The nanobody covers a mostly helical face of the bacterial Clp protease adapter ClpS, where a hydrophobic patch adjoins a pocket edged by polar and acidic residues. All structures and binding effects described here are computed, and none has been measured.

Target sequence: MSDRKLSTREDADVLLEEELKEPRRFRVLLHNDDYTSMDFVVAVLIDIFRKSREQAMSIMLSVHEKGIGVCGVYTAEVAETKVAMVHARARAEGFPLRCSMEEV

Starting nanobody (VHH): DVQLVESGGGLVQAGGSLRLSCAASGFTFDNYDLYWGRQAPGKGREWVSGILVSSGFTYYADSVKGRFTISRDNAKNTLYLQMNNLKPEDTALYYCARIRWGSPRNEYWGQGTQVTVSS

Predicted structure:
């Protein structure tokens, strides 16, 4: 009867190594467009990214000026959730607002 | 056509106050976010303050927080900037602006009003 349990030292080492590493970090980015309202962008930054009113206004204006702005830095799963939440809210309001993530 | 006309600038001593006005015409004033920008000699234009149309949220650059107050009077189609405790570094040409997020073609700027703060 053959052994059905397949386990290698390499697999265990990979799992241990990943548990010991610092979590990968991602920037979450907003991109400008010429249809999304500034009030909506500010509301997203406050509600989803937990920015103060002043921080949200500043980031919104930065996106307007530079085309792109950083909303925050998160682990991969959190960043993915934030991107999805932004897109869901934007599309529910009929806005084309784009949100993306990139590794730090 | 969209017009924005600034007034209220002038020469003032450090510590003094000025109130800038921006008379707007050619658009439905209370449908737009409005801003003050400034340009000091030899520098690029920077945002000073803004007020959002729906929320009424205001923005102030760090350098002016606590000293400047933006307001709007929809009945007069006029945007204001109350500037208190003026400093020499506030010396600049001040513009009001109507902007749409992400759209340079919808940026409208006035001709500006000069503010000069002597020490």
């Amino acid at each position: 009867m053959s052994d059905r349990k397949l386990s290698t030292r390499e697999d265990a080492d990979v799992l241990l190594e990943e548990e010991l590493k610092e979590p990968r970090r991602f920037r979450v980015l907003l991109h400008n467009d010429d249809y999304t309202s500034m009030d909506f962008v500010v509301a997203v930054l406050i509600d989803i990214f937990r920015k103060s009113r002043e921080q949200a206004m500043s980031i919104m204006l930065s996106v307007h000026e530079k085309g792109i702005g950083v909303c925050g830095v998160y682990t991969a799963e959190v960043a993915e959730t934030k991107v999805a939440m932004v897109h869901a809210r934007a599309r529910a309001e009929g806005f084309p607002l784009r949100c993306s993530m990139e590794e730090v | 056509d969209v017009q924005l006309v600034e007034s209220g600038g002038g020469l003032v001593q450090a510590g003094g106050s000025l109130r800038l006005s921006c008379a707007a015409s050619g658009f439905t004033f209370d449908n737009y976010d409005l801003y003050w920008g400034r340009q000091a000699p030899g520098k690029g234009r920077e945002w000073v303050s803004g007020i959002l149309v729906s929320s009424g949220f205001t923005y102030y650059a760090d350098s002016v927080k606590g000293r400047f107050t933006i307001s709007r009077d929809n009945a007069k189609n006029t945007l204001y900037l109350q500037m208190n405790n003026l400093k020499p570094e506030d010396t600049a040409l001040y513009y009001c602006a109507r902007i749409r997020w992400g759209s340079p073609r919808n940026e409208y700027w006035g001709q500006g009003t000069q503010v000069t703060v002597s020490s």

Numbering is sequential along each chain and follows no antibody scheme. Each variant is built on and compared with the parent, the best design up to that point.

L52V shortens a CDR2 leucine that rests against target M38, D39, V42 and M57. The predicted outcome for engagement of the target is a loss. The variant cannot be placed reliably on ClpS, perhaps because valine falls short of the hydrophobic patch. L52 stays.

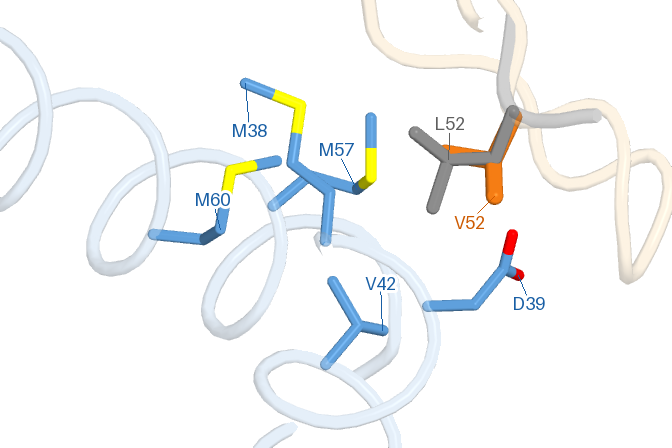
L52V laid onto the parent's pose near target M38, D39, V42 and M57, with the old side chain gray, the new one orange and target residues blue. Here and below, any dashes link polar atoms that lie close in one sampled model; the text counts only contacts that most of the models share.

R100H/W101S changes two CDR3 residues. R100 only grazes the target, while W101 fills the pocket, touching target H31, N32, D33, T36, M38, V41, M60, V63, H64 and L97 and hydrogen bonding to the M60 backbone. The prediction reads as a probable loss in affinity. No dependable binding mode emerges. Serine would leave the pocket largely empty, though its effect cannot be separated from that of H100.

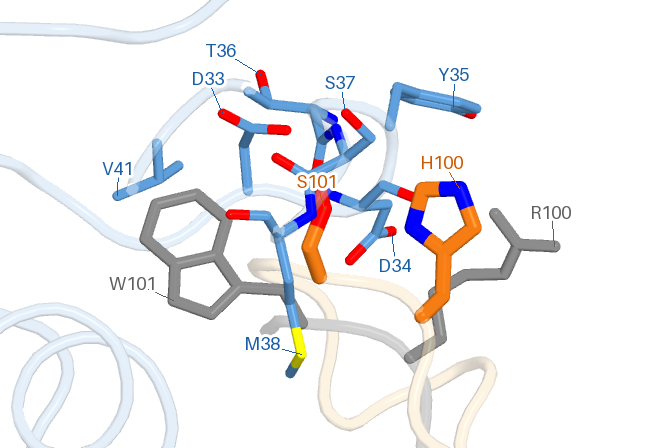
R100H/W101S with target D33, D34, T36, M38 and V41.

S55T adds a methyl group to a CDR2 serine that hydrogen bonds to target D39 through both backbone and side chain. In this variant, the modelled interaction is weakened and its geometry is uncertain. Threonine keeps a hydroxyl, so the difficulty may be extra bulk beside the aspartate.

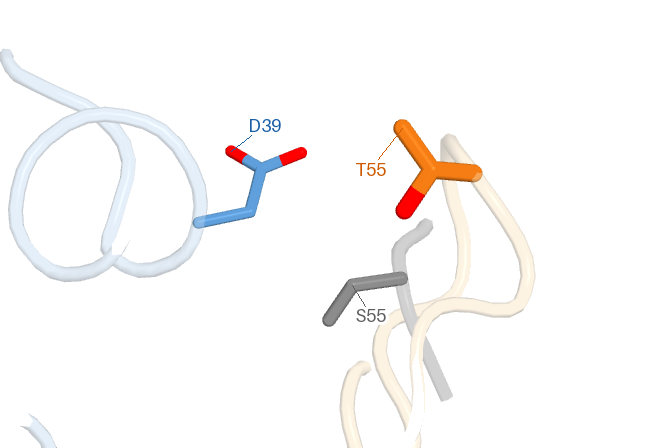
S55T beside target D39.

S55I/R100K/G102R replaces the same serine, the peripheral R100, and a CDR3 glycine whose backbone bonds to target H64. The computed outcome is a loss, with no trustworthy complex to inspect. Isoleucine lacks the hydroxyl that meets target D39, and arginine may crowd the loop, but no single replacement can be blamed.

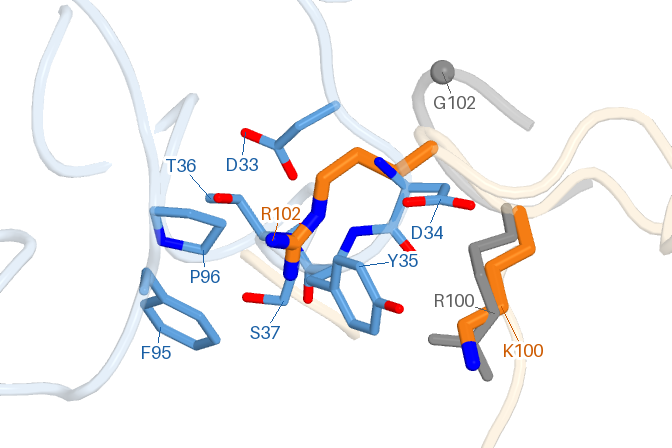
R100K and G102R laid onto the parent's pose near target D33, D34, Y35 and F95.

F57I/W101F reduces two aromatic side chains: F57 in CDR2, which lies against target V42, I46 and R53, and the tryptophan in the pocket. Predicted affinity probably falls. The model gives no settled placement, so contacts cannot explain the result or divide it between the replacements.

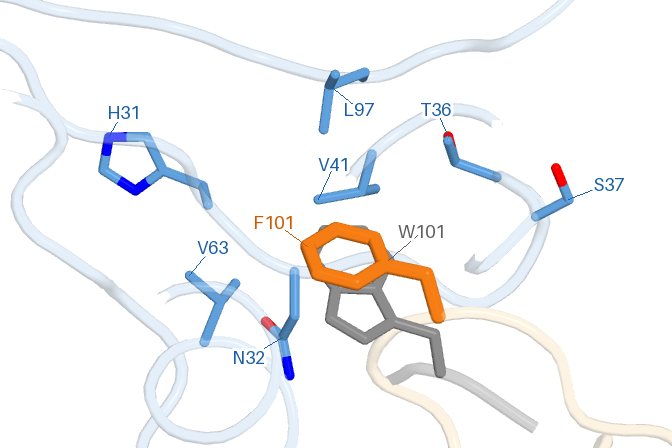
W101F among target H31, N32, T36, V41, V63 and L97.

D33E/W101Y puts tyrosine at the pocket position and lengthens the binder's D33, a CDR1 residue that touches target M38 and sits near the like-charged target D39. The interaction is predicted to weaken, and the binding geometry is unresolved. Glutamate retains the possible repulsion, and the tyrosine hydroxyl may suit the pocket's nonpolar lining poorly.

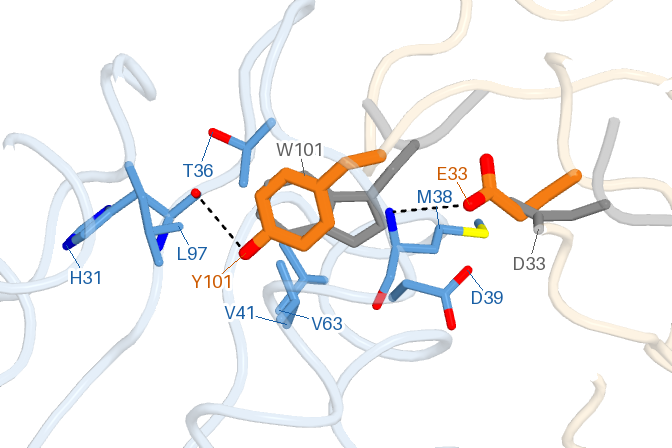
Binder D33E/W101Y with target H31, T36, M38, D39 and V63.

S55Q/Y59W enlarges both the serine bonded to target D39 and a CDR2 tyrosine lying along target M57, S58 and L61. The expected outcome for engagement is a loss, so the starting design remains the parent. No convincing complex forms in the model; either larger side chain could disturb the seating of CDR2.

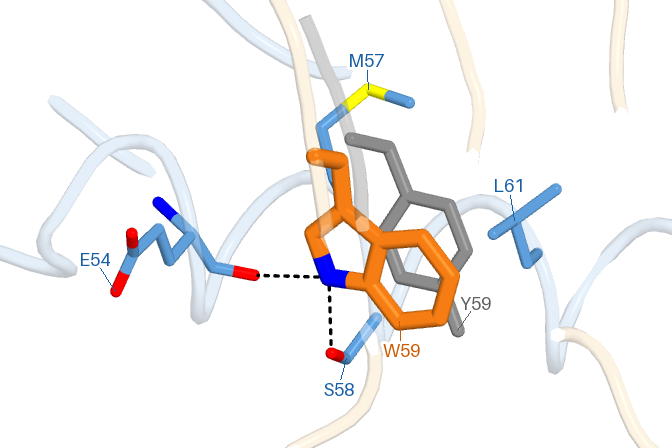
Y59W beside target E54, M57, S58 and L61.

E107D removes one methylene from a CDR3 glutamate that hydrogen bonds to target H64. The prediction points to a large gain in affinity, and this variant becomes the parent. D107 keeps that bond, and the binder's R100 backbone now also bonds to the histidine. W101 exchanges its bond to the target M60 backbone for bonds to target N32 and D33, while binder L52 loses contact with target M38. The shorter acid plausibly lets CDR3 settle more favorably around the pocket rim.

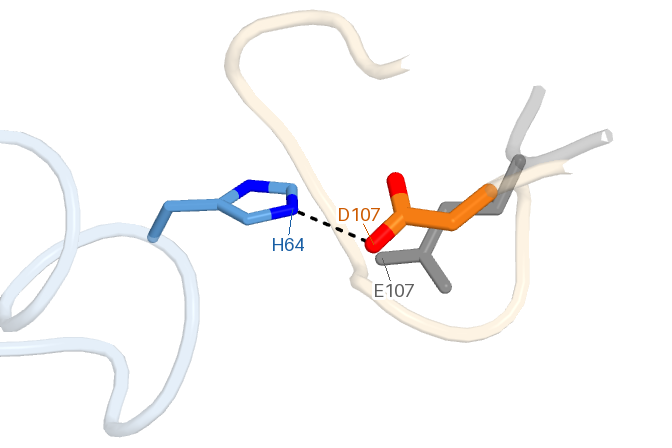
E107D beside target H64.

S55F puts an aromatic ring in place of the serine that meets target D39. In this variant, the computed interaction is greatly weakened. The nanobody has no reliable placement, consistent with the other replacements here: the position seems to need a small polar side chain.

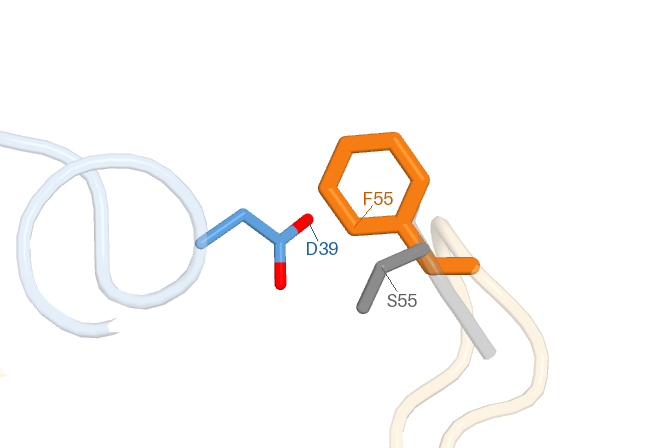
S55F beside target D39.

F57I/I99L/W101F changes F57, against target V42, I46 and R53; I99 in CDR3, against target M38; and W101, in the pocket. The predicted outcome is an improvement, and all three replacements pass into the parent. I57 touches target R53 and M57, and L99 reaches target H64 as well as M38. F101 occupies the pocket, with backbone bonds to target N32 and H64. Binder Y35, S103 and P104 gain contacts with target M57, D34 and H64, respectively. Since F57I/W101F fares worse in the starting design, the pair's effect appears to depend on L99, D107 or both.

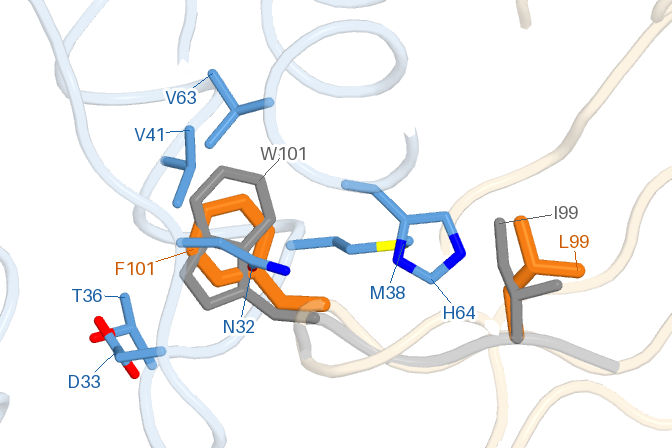
I99L and W101F with target N32, T36, M38, V41, V63 and H64.

Y59H gives a smaller ring to the position spanning target M57, S58 and L61. There is probably no real difference in predicted affinity, and the parent keeps Y59. Of those partners, H59 retains only M57. Binder Y35 loses target M38 and M57, while binder L52 regains M38. The tyrosine's wider reach thus seems dispensable.

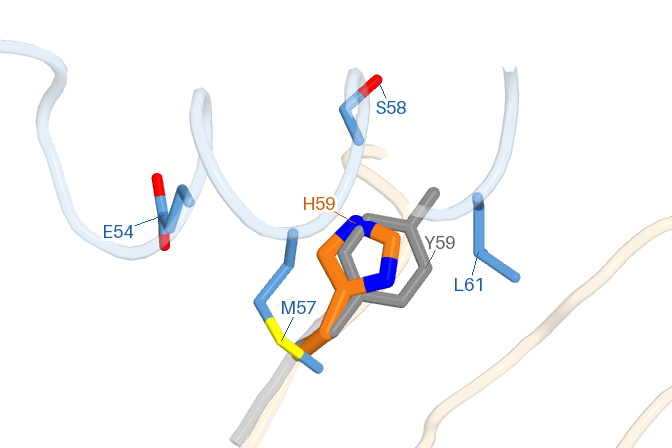
Y59H with target E54, M57, S58 and L61.

S54I/Y59P/S103I replaces that tyrosine and two serines, S54 and S103, whose backbones bond to target D39 and D34, respectively. The modelled interaction is much weaker, with no credible arrangement of the two proteins. Proline may distort the CDR2 strand, although the two isoleucines near acidic target residues could also contribute.

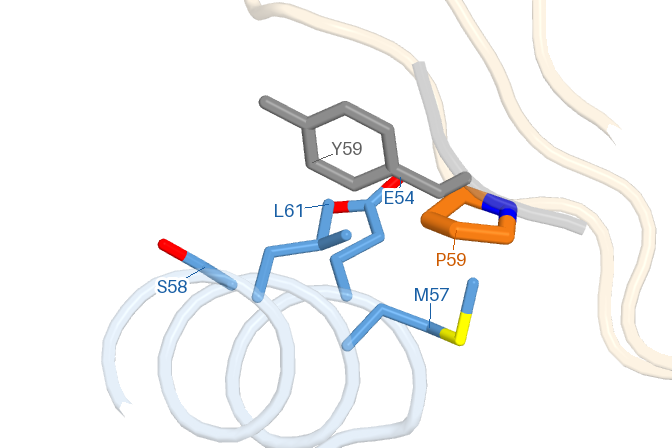
Y59P laid onto the parent's pose near target E54, M57, S58 and L61.

I57M/R100L/G102Y alters I57, which touches target R53 and M57, and two residues that bind through their backbones: R100 to target H64, and G102 to target N32, D33 and H64. The computed outcome is a large loss. M57 on the binder adds target V42, but L100 has no lasting contact. Y102 reaches into the pocket, meeting target H31, T36, V41, V63 and L97, while F101 gives up target N32 and D33 and touches D34. The neighboring rings may compete for one site, so the new contacts could come at the expense of the loop's fit.

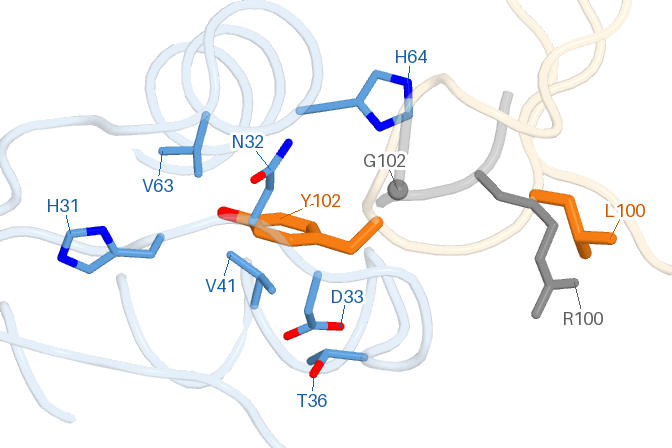
R100L and G102Y with target H31, N32, D33, T36, V63 and H64.

T58M/R100P changes a CDR2 threonine that just brushes target M57 and the arginine whose backbone bonds to target H64. The prediction reads as a large drop in affinity, and the complex is poorly defined. Proline removes a backbone NH and restricts loop shape, a plausible cause, though T58M is not tested alone.

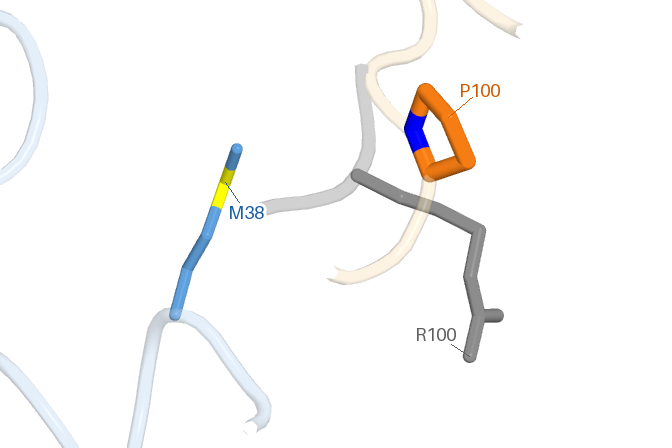
R100P near target M38.

V53N/F101A replaces a CDR2 valine in marginal contact with target D39 and the phenylalanine in the pocket. In this variant, the predicted interaction is sharply weakened. No placement is dependable. As with serine at binder position 101, a vacated pocket is the likeliest explanation, but the accompanying replacement may share the cost.

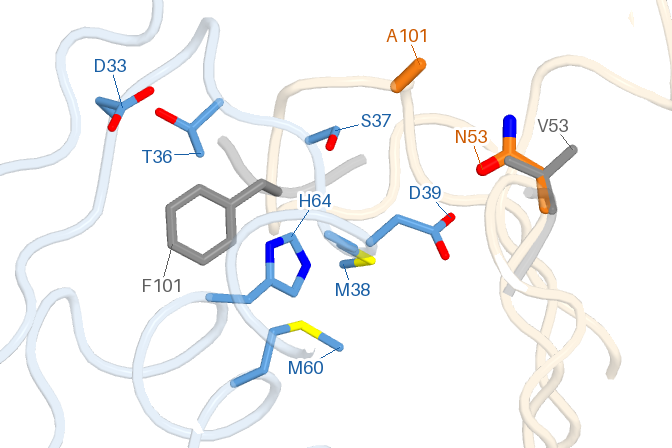
V53N/F101A laid onto the parent's pose near target T36, M38, D39, M60 and H64.

Y35W/S103R enlarges the binder's CDR1 tyrosine, which contacts target M38, M57 and L61, and the serine whose backbone bonds to target D34. The expected outcome is essentially no change, and neither replacement is kept. W35 meets target M57, M60 and L61, and R103 adds a salt bridge to target D34. The backbone bonds from binder F101 and G102 to target N32 disappear, and binder D107 comes near the like-charged target E65. These gains and losses may cancel.

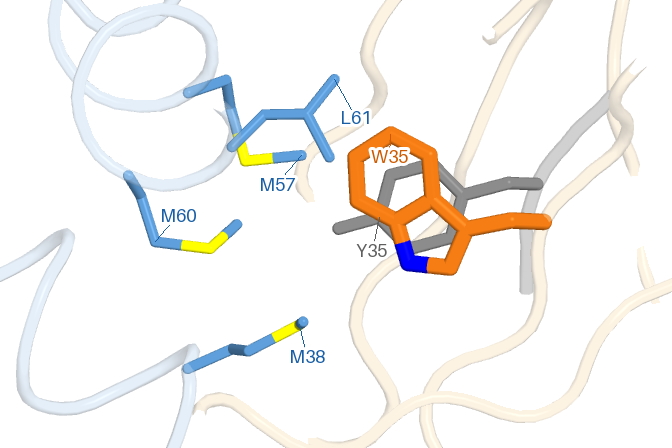
Binder Y35W with target M38, M57, M60 and L61.

V53A/S54Q changes two neighbors of target D39: V53 skims it, while S54 rests against it and makes a backbone hydrogen bond. The prediction suggests a gain in affinity, and this variant becomes the parent. A53 remains marginal, and Q54 keeps just the backbone bond. Farther away, F101 gains target H31 and loses target D33, F101 and G102 lose their bonds to target N32, and D107 approaches target E65. The same shifts accompany Y35W/S103R without benefit, so the contacts do not explain this gain.

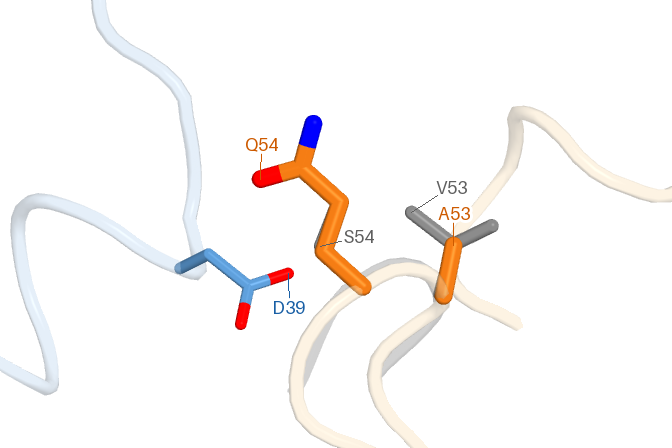
V53A/S54Q beside target D39.

G50Q/S55R puts long side chains at a CDR2 glycine that scarcely meets target M57 and at the serine bonded to target D39. The modelled interaction is greatly weakened, and the parent stands. The variant finds no well-defined position. Arginine's complementary charge may not make up for its bulk, and glutamine may crowd the target helix.

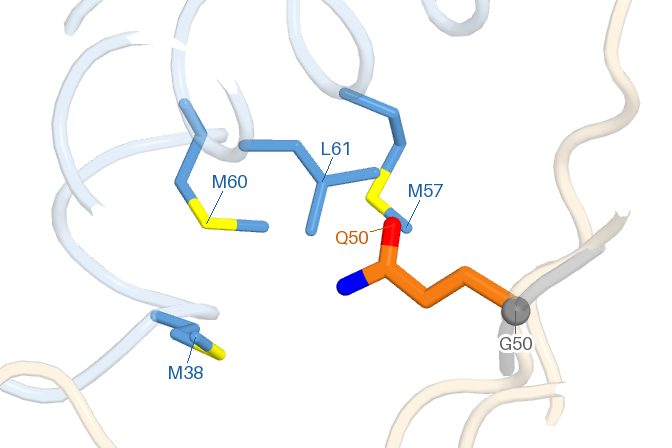
G50Q laid onto the parent's pose near target M38, M57, M60 and L61.

The best design overall carries V53A/S54Q/F57I/I99L/W101F/E107D. It is predicted to bind far better than the starting nanobody, and its interface is modelled with confidence.

Final sequence: DVQLVESGGGLVQAGGSLRLSCAASGFTFDNYDLYWGRQAPGKGREWVSGILAQSGITYYADSVKGRFTISRDNAKNTLYLQMNNLKPEDTALYYCARLRFGSPRNDYWGQGTQVTVSS

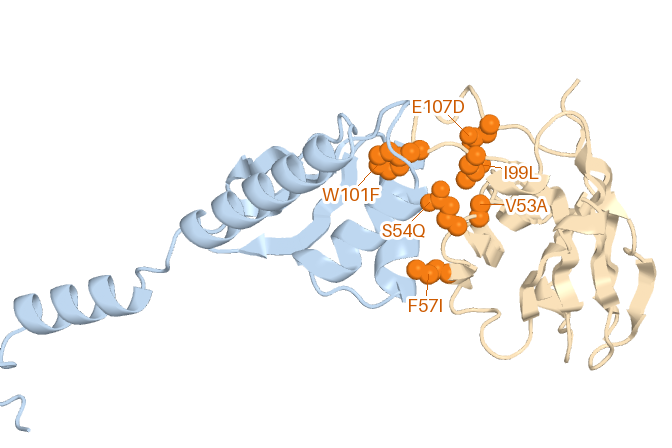
The whole final complex, with the target pale blue, the binder pale orange and side chains that differ from the start as orange spheres.

The predictions favor an aromatic side chain at binder position 101, in the pocket lined by target T36, M38, V41, M60, V63 and L97. Tryptophan serves, as does phenylalanine in the company of I57, L99 and D107. Around it, they favor a CDR3 whose backbone can bond to the rim, particularly target H64, with R100 and G102 retained. Aspartate at binder position 107 is the only replacement shown to help on its own.

Along the helices, the favored binder keeps S55 at target D39 and covers target M38, V42, M57 and L61 with Y35, W47, L52, I57, Y59 and L99. A53 and Q54 help as a pair. Framework K65 forms a salt bridge with target E54, though its contribution is untested. Histidine at binder position 59 and the W35/R103 pair are tolerated without predicted benefit.

The predictions argue against shortening binder L52 to valine or enlarging S55. With less certainty, because these replacements come in combinations, they also argue against small residues at binder position 101, bulky ones at 50 or 102, and proline at 59 or 100.